# A nanobody against the strands and loops of YaaA

The surface that this nanobody covered on YaaA, a peroxide stress protein from Actinomycetes, consisted of several strands, their neighbouring loops and a small part of a helix. It offered a mixture of charged side chains, hydrophobic side chains and exposed backbone.

Target sequence: MLLLLPPSEGKFAPDYGPTLDLDRLSFPELNQARSKVLSALMEVSRREDAAQSLNVGAKGAKEIIAQRDILTAPCAPARQIYTGVLYEAAQLHQGDDVMVFSGLFGVTRGEDFIPSYRLSMNVSLPGIGPLKTFWRNELAGWMPSKTMMRQVNGSQSQTISGTCNEIAIDHCPEDAEIEDIVDLRSELYRVTGPSSTEAHTRWWNIRIVDSKNKTISHMAKHYRGLLARALLDAPSQSVDEVARTIGTVTVEPKADVCQLTLVPENL

Starting nanobody sequence: QLQLVESGGGLVQAGGSMRLSCAASGTIDLYSMGWHRQAPGKQRELVAKIVGGSTYYDDSVKGRFTISRDNTKNTVYLQMNSLKVEDTAVYYCAAQPIIGPARMYWGQGTQVTVSS

Backbone model:
Amino acid sequence: MLLLLPPSEGKFAPDYGPTLDLDRLSFPELNQARSKVLSALMEVSRREDAAQSLNVGAKGAKEIIAQRDILTAPCAPARQIYTGVLYEAAQLHQGDDVMVFSGLFGVTRGEDFIPSYRLSMNVSLPGIGPLKTFWRNELAGWMPSKTMMRQVNGSQSQTISGTCNEIAIDHCPEDAEIEDIVDLRSELYRVTGPSSTEAHTRWWNIRIVDSKNKTISHMAKHYRGLLARALLDAPSQSVDEVARTIGTVTVEPKADVCQLTLVPENL
Amino acid sequence: QLQLVESGGGLVQAGGSMRLSCAASGTIDLYSMGWHRQAPGKQRELVAKIVGGSTYYDDSVKGRFTISRDNTKNTVYLQMNSLKVEDTAVYYCAAQPIIGPARMYWGQGTQVTVSS
């Protein structure tokens, strides 16, 4: 199971920690794109119109100044950097495997060491253009991967997805286990989507509504965080079974997704 | 446990047509149903999928193959037209639950051989 999370505007700025090292981030294929965005962010943050260009209010002025030197800023795990309502409810800890989408890095894992920063996907950067379009292009055809391949004592460690690792690969129907992908991102950060030809994945779109089927966007982040925590705590249960612990669930198959609608119990 | 049995395979000349059938042991309404194929020495690949009212096809078969389902007979079909030698494979019926456990159910397969 893979959880796709949005960033948060609220962030913790560490006092201590290593500086940013792109070579230590997950998904190193993104490092060229990340370098371009980092350079553009540092450039725009030095400009007199930085707050307007980054769509940042007066309260964000210190963050703009600090990120001029973002390459020397202390880093911590991404799961600790993001402090918004979703993250308050999710209570992420070490060992929780999540993917976090952002305007600065594209996608990272929860354990990746990143600095605090101020960059919405909803801006344009010099030499980049509209940031959402940039990441849609850079992530075109990109698919989530649960773990990275590792070399141990001359052998490879593999992620689990069918175990026909011997001569039986051509008659291995049990290797057809499904990877559930649970999309908890806000619309602004949906720079990737399901493939209609993907055979071994099941993509879940999560819609959170009140008893009148009305979107509850101000509380949706809280319930998305609660659902993330519940899914991480119950890896052997199906997505729909776990969601039923929070409220009433309906599932509708659409084109290339499972549309899950959740009505939280306390609304 | 849902059981799947394929039928309708065999030998056909290139340019010909064939229809595969997949009989299920129970209701298929709450399943994504698909056809996969495996040529000798190749990995199994998705050919076509039907879920709800939507259908999906691999680019290699678009316009030539049609997936359909009859929920009253618990049966899925693959109509294969304009067959090519490269369509030669074992064809497997597959069922994926829309909800519940993230598991696939497979048939035993049916051989399709396209001769030139």

Every structure and outcome described here was predicted by computer, and none came from an experiment. Residues are numbered sequentially along each chain, without an antibody numbering scheme.

In the starting model, the binder's third hypervariable loop, CDR3, lay against the target's loop residue Ile178, its strand residues Arg202, Val251 and Pro253, and its helix residue Asp240. The binder's CDR2 reached target Ser196, and its framework touched target Ala199. Each candidate in the ranked series below was made from the running best and compared with it.

## The CDR3 loop and its surroundings

The first candidate combined Y56S in CDR2 with G100N in CDR3. Binder Tyr56 had rested against target Ser196, while the backbone of Gly100 had hydrogen-bonded to target Arg202 and Asp240. Predicted affinity fell, and the starting design remained the running best. The candidate could not be placed reliably on the target, so there were no new contacts to interpret, and neither replacement could be blamed alone.

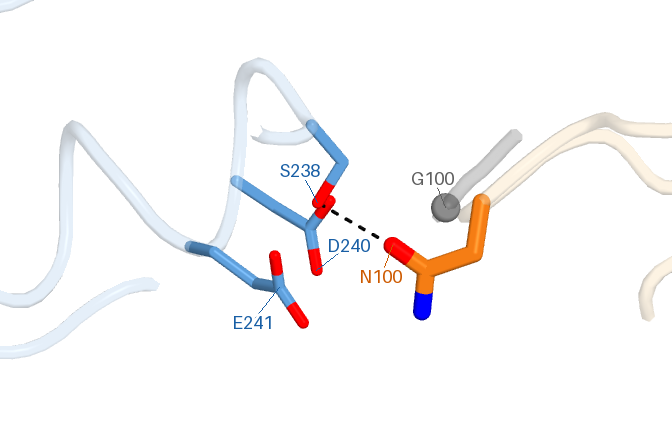
G100N is shown near target Ser238, Asp240 and Glu241, with the old residue in gray, the new side chain in orange and the target's residues in blue. Here and below, any dashes link polar atoms that lie close in one sampled model; only those that persist from model to model count as bonds in the text.

P97Q and G100K were tried together in CDR3. Both original residues had used their backbones to bond to target Arg202, and Gly100 had also reached target Asp240. This candidate underperformed in silico and was set aside. Its position on the target was uncertain. Proline restricts a backbone and glycine permits unusual bends, so either replacement might have altered the shape of the loop.

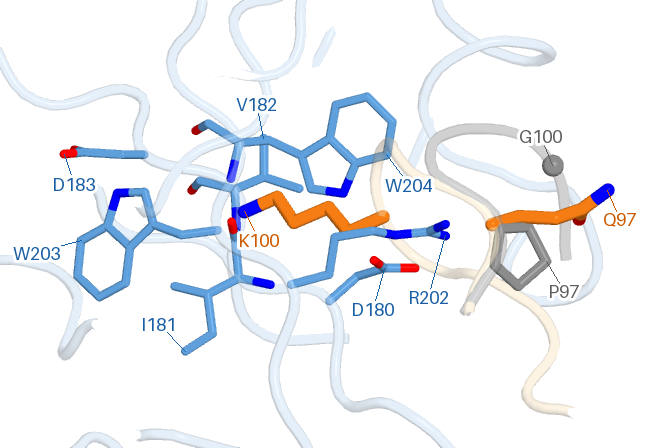
P97Q and G100K are laid onto the earlier design's pose, near target Asp180, Arg202 and Trp204.

R103M replaced a CDR3 arginine that had only grazed target Ile178. The candidate was predicted to bind more tightly and became the running best. Met103 settled against the target's loop residues Ala176 and Glu177, and binder Trp106 gained a hydrogen bond to the backbone of target Asp175. Although this loop was acidic, a flexible nonpolar side chain apparently fitted it better than a positive one, a reminder that opposite charges do not guarantee a useful contact.

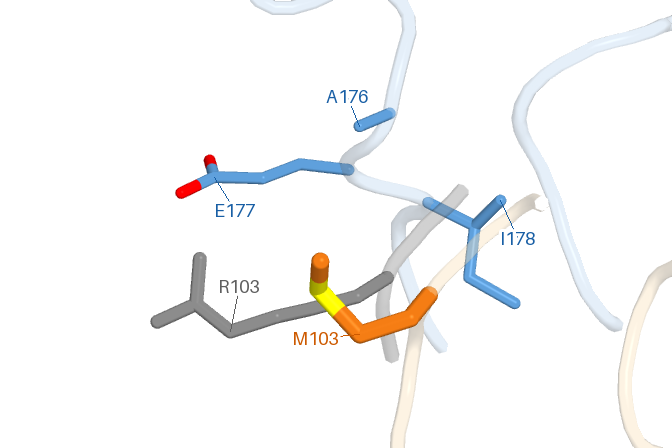
R103M is shown beside target Ala176, Glu177 and Ile178.

With Met103 carried forward, G100S added a small side chain to the glycine whose backbone had bonded to target Arg202 and Asp240. Predicted affinity fell sharply, and the glycine was kept. No dependable model of the complex emerged. Because this replacement came alone, it showed that even serine was poorly tolerated here, probably because the loop needed glycine's backbone angles or had no room for a side chain.

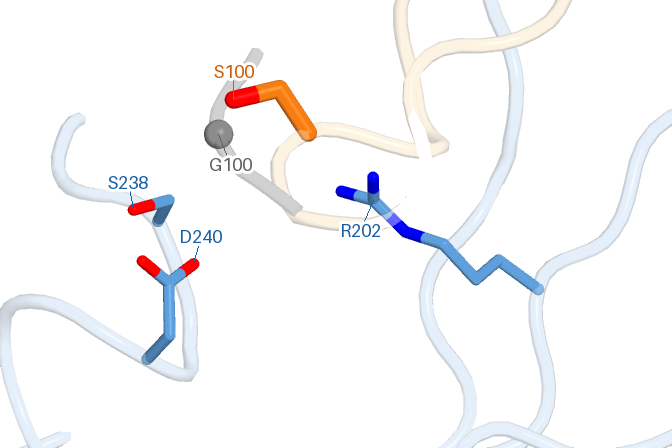
G100S is superimposed on the earlier design's pose, with target Arg202, Ser238 and Asp240.

P101W changed the adjacent CDR3 residue, a proline that had lightly brushed target Arg202 and Ser238. The result was a large predicted loss, and the running best stood. The binder had no well-defined placement. Since the proline had touched so little, it may have mattered mainly for shaping the loop, although tryptophan's bulk could also have interfered.

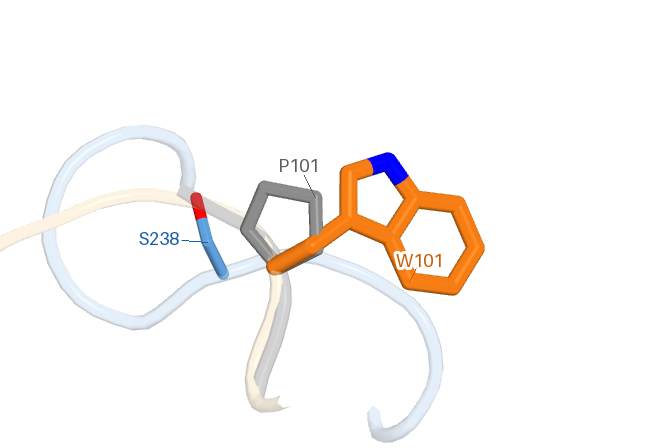
P101W is overlaid on the earlier design's pose, beside target Ser238.

## CDR2 and the middle of CDR3

The next candidate paired S54Y with Y56T in CDR2. Binder Ser54 had touched target Ala255, and Tyr56 had lain against target Ser196 and Thr197. Predicted binding was improved, and both replacements were carried forward. Tyr54 covered target Lys254 as well as Ala255, while Thr56 retained only the contact with Ser196. An aromatic ring can lie along the hydrocarbon part of a lysine, which may have helped, but neither replacement was tested alone.

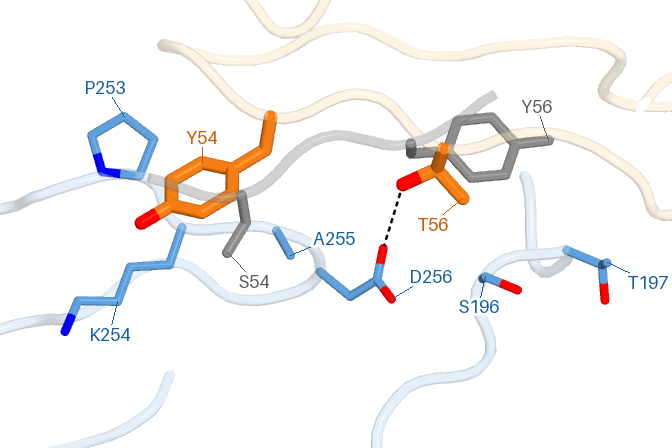
S54Y and Y56T are shown with target Ser196, Thr197, Lys254 and Ala255.

I99T altered a CDR3 isoleucine that had sat against target Asp240 in the helix and Val251 in a strand. Predicted affinity rose, making this candidate the running best. Thr99 kept the same partners, and having both a hydroxyl and a methyl group plausibly suited a site that was partly charged and partly hydrophobic.

Contacts also changed farther away. The binder's framework residues Arg44 and Tyr92 met target Pro173, and the backbone of binder Pro101 bonded to target Arg202. Meanwhile, binder Met104 left target Ile178, and binder Trp106 lost its bond to the backbone of target Asp175. The predicted gain may therefore have reflected adjustments across the interface.

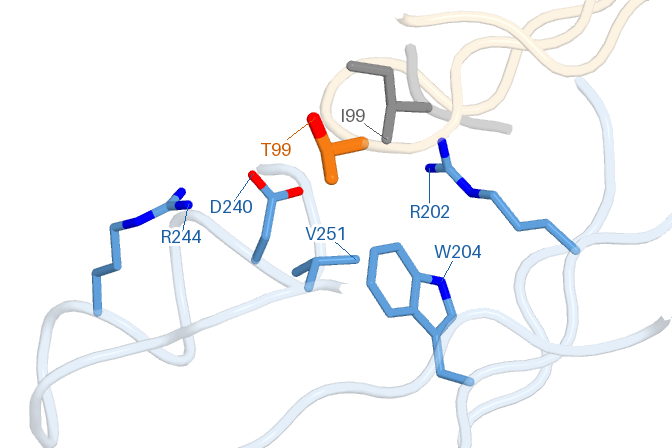
I99T is shown among target Arg202, Trp204, Asp240 and Val251.

A102Y replaced a CDR3 alanine that had nestled against target Ile178 and shared a backbone-to-backbone hydrogen bond with it. The candidate was predicted to bind far more weakly and was dropped. Tyr102 instead contacted target Glu179, His200 and Arg202, bonding to the backbone of His200, and the binder shifted. Its Gln96 moved from target Ile178 to Arg202, the backbone of its Thr99 bonded to that same arginine, and its Arg44 and Tyr92 left target Pro173. The ring was probably too large for the alanine's place, and the new contacts did not appear to make up for those displaced.

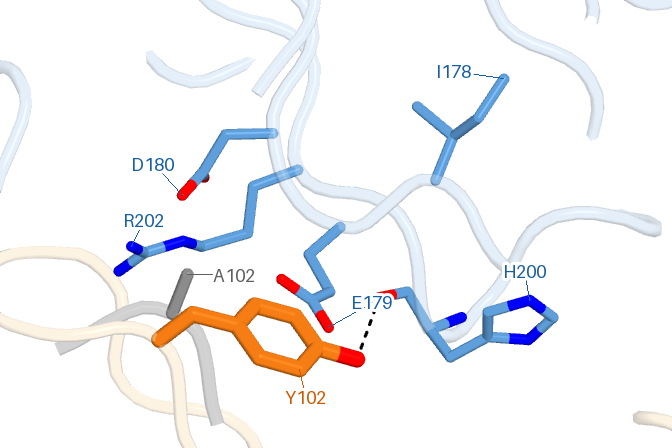
A102Y is shown with target Ile178, Glu179, His200 and Arg202.

In CDR2, G52L changed a glycine that had made only glancing contact with target Pro253. Predicted binding was reduced, so the glycine stayed. Leu52 did rest against Pro253, and binder Met104 regained target Ile178, so the contacts did not explain the result. Strain in the CDR2 backbone was one possibility.

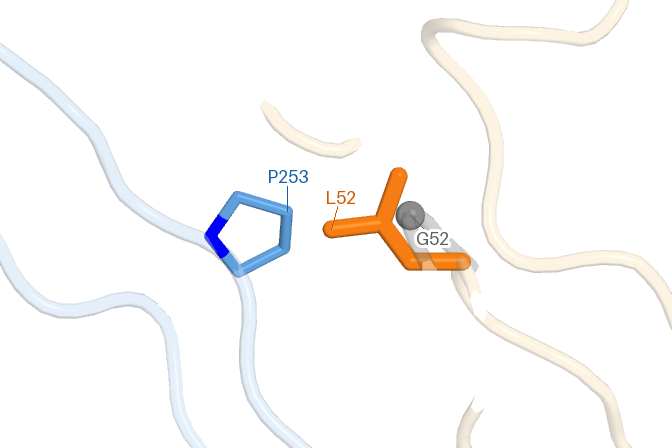
G52L is shown next to target Pro253.

## Along CDR3 and at the base of CDR2

T99Q and M103W came together in CDR3. Thr99 had touched target Asp240 and Val251, while Met103 by now lay against target Val152, Asp175, Ala176 and Glu177. Predicted affinity dropped steeply, and neither replacement was kept. The modelling gave no trustworthy arrangement of the two proteins. Both side chains had grown, so crowding at either site was plausible.

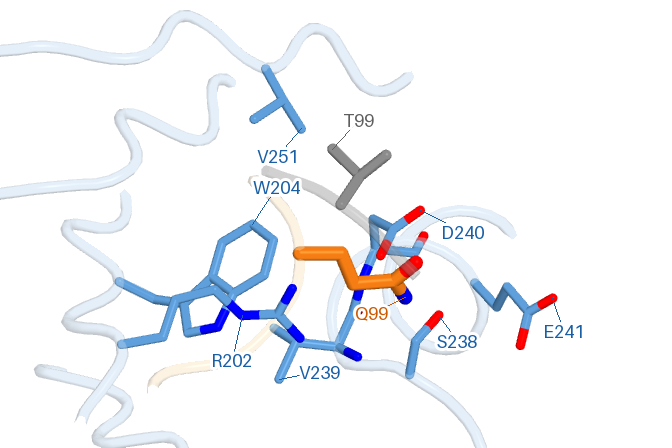
T99Q is laid onto the earlier design's pose, near target Trp204, Asp240 and Val251.

Q96R changed a glutamine near the start of CDR3 that had leaned on target Ile178 and hydrogen-bonded to the backbone of target Thr201. Predicted binding was essentially unchanged, and the running best retained Gln96. Arg96 preserved both interactions and also touched target Arg202, while binder Met104 reached target Ala199. Either long polar side chain seemed able to do the job, and any benefit from extra contact may have been offset by bringing two positive charges together.

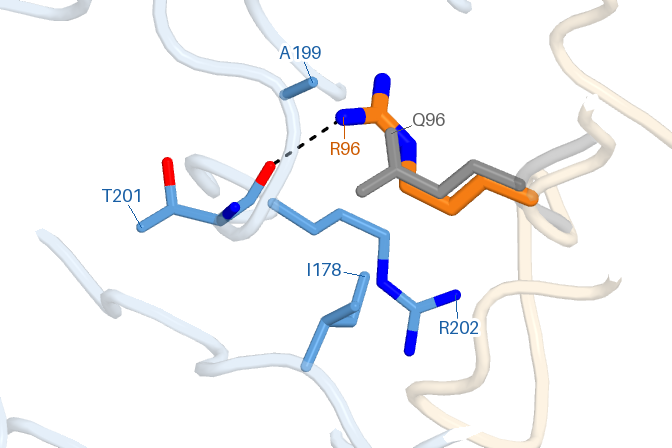
Q96R is shown with target Ile178, Ala199, Thr201 and Arg202.

Another CDR3 candidate joined G100K to Y105K. The backbone of Gly100 had bonded to target Arg202 and Asp240, and Tyr105 had rested on target Asp175. It underperformed by a wide margin in silico and was discarded. No reliable contacts could be assigned. The outcome agreed with the other replacements of Gly100, although the share due to Y105K remained unknown.

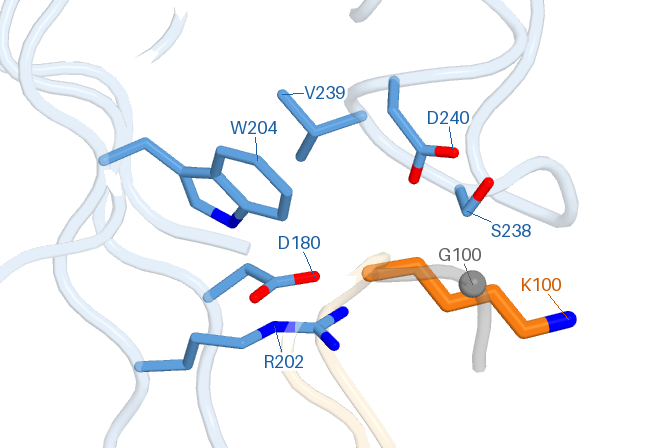
G100K is superimposed on the earlier design's pose, among target Arg202, Trp204, Ser238 and Asp240.

K49E in CDR2 was combined with T99M in CDR3. Binder Lys49 had formed a salt bridge with target Asp256 and a hydrogen bond to the backbone of target Ala255, and Thr99 had contacted target Asp240 and Val251. A large predicted loss followed, leaving the running best in place. The binding geometry was unresolved. Glutamate could have been repelled by Asp256, and methionine could have been too long for its site, but the two effects could not be separated.

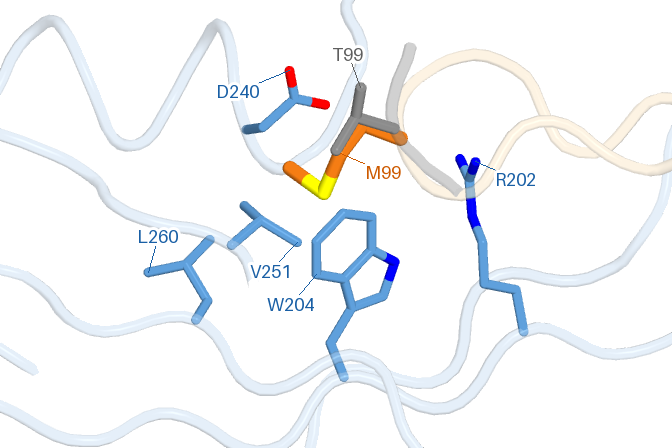
T99M is overlaid on the earlier design's pose, with target Trp204, Asp240, Val251 and Leu260.

P101T was paired with Y105W in CDR3. The backbone of Pro101 had bonded to target Arg202, and Tyr105 had lain against target Asp175. The candidate was predicted to bind more weakly and was not carried forward. Thr101 only skimmed target Arg202 and Ser238, and Trp105 found no consistent partner. Binder Met104 gained contact with target Ile178 and His200, but binder Arg44 and Tyr92 lost target Pro173, and the backbone of binder Trp106 lost its bond to target Asp175. A loop-shaping role for proline would fit both this result and P101W, though Y105W may also have contributed.

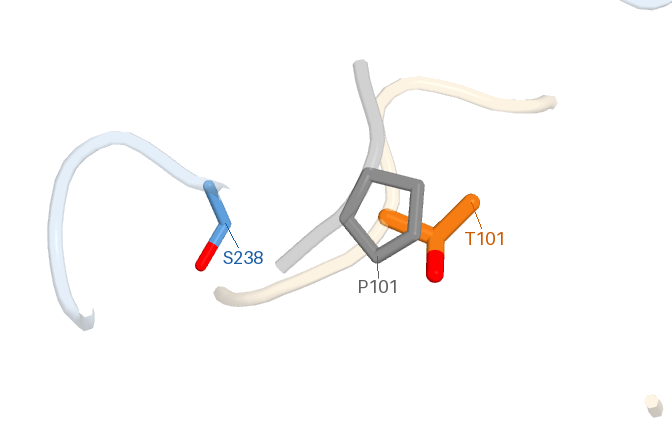
P101T is shown beside target Ser238.

## The whole interface

The best design overall carried S54Y, Y56T, I99T and R103M. It was predicted to bind far more tightly than the starting design, and its interface was modelled with confidence.

Final nanobody sequence: QLQLVESGGGLVQAGGSMRLSCAASGTIDLYSMGWHRQAPGKQRELVAKIVGGYTTYDDSVKGRFTISRDNTKNTVYLQMNSLKVEDTAVYYCAAQPITGPAMMYWGQGTQVTVSS

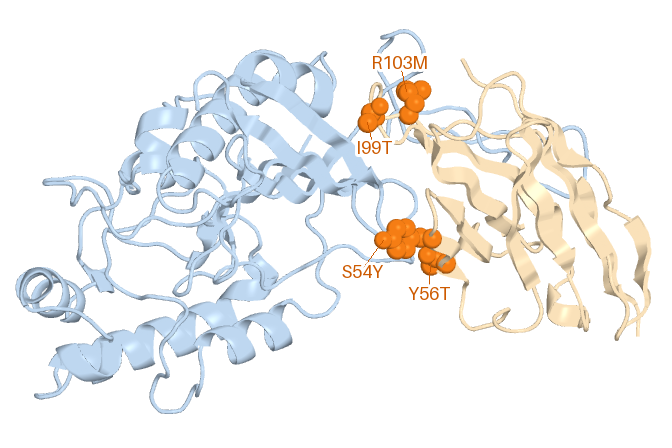
The whole final complex is shown with the target in pale blue, the binder in pale orange and the side chains that differ from the start as orange spheres.

The predictions favored a CDR3 that presented its backbone to the target. Binder Pro97, Gly100 and Pro101 bonded in this way to target Arg202, with Gly100 also reaching target Asp240, while binder Ala102 and Met104 paired with the backbones of target Ile178 and Ala176, respectively. Single replacements supported glycine at binder position 100, proline at 101 and a small side chain at 102. They also favored a compact, partly polar threonine at 99 and a flexible, nonpolar methionine at 103, while glutamine and arginine served about equally at 96.

Around this core, the favored model placed the binder's positive Lys49 against target Asp256, its aromatic Tyr54 over target Lys254 and Ala255, its small Thr56 by target Ser196, and its Tyr105 on target Asp175. These preferences were less certain because they rested on paired replacements. The binder's framework residues Arg44, Tyr92 and Trp106 completed the interface around target Pro173.

The predictions argued against replacing binder Gly100, putting large aromatic rings at 101 or 102, or placing leucine at 52. More tentatively, they disfavored a negative charge at 49 and long side chains at 99. Overall, they favored side chains that fitted their local surface while leaving the CDR3 backbone in position to hydrogen-bond to YaaA.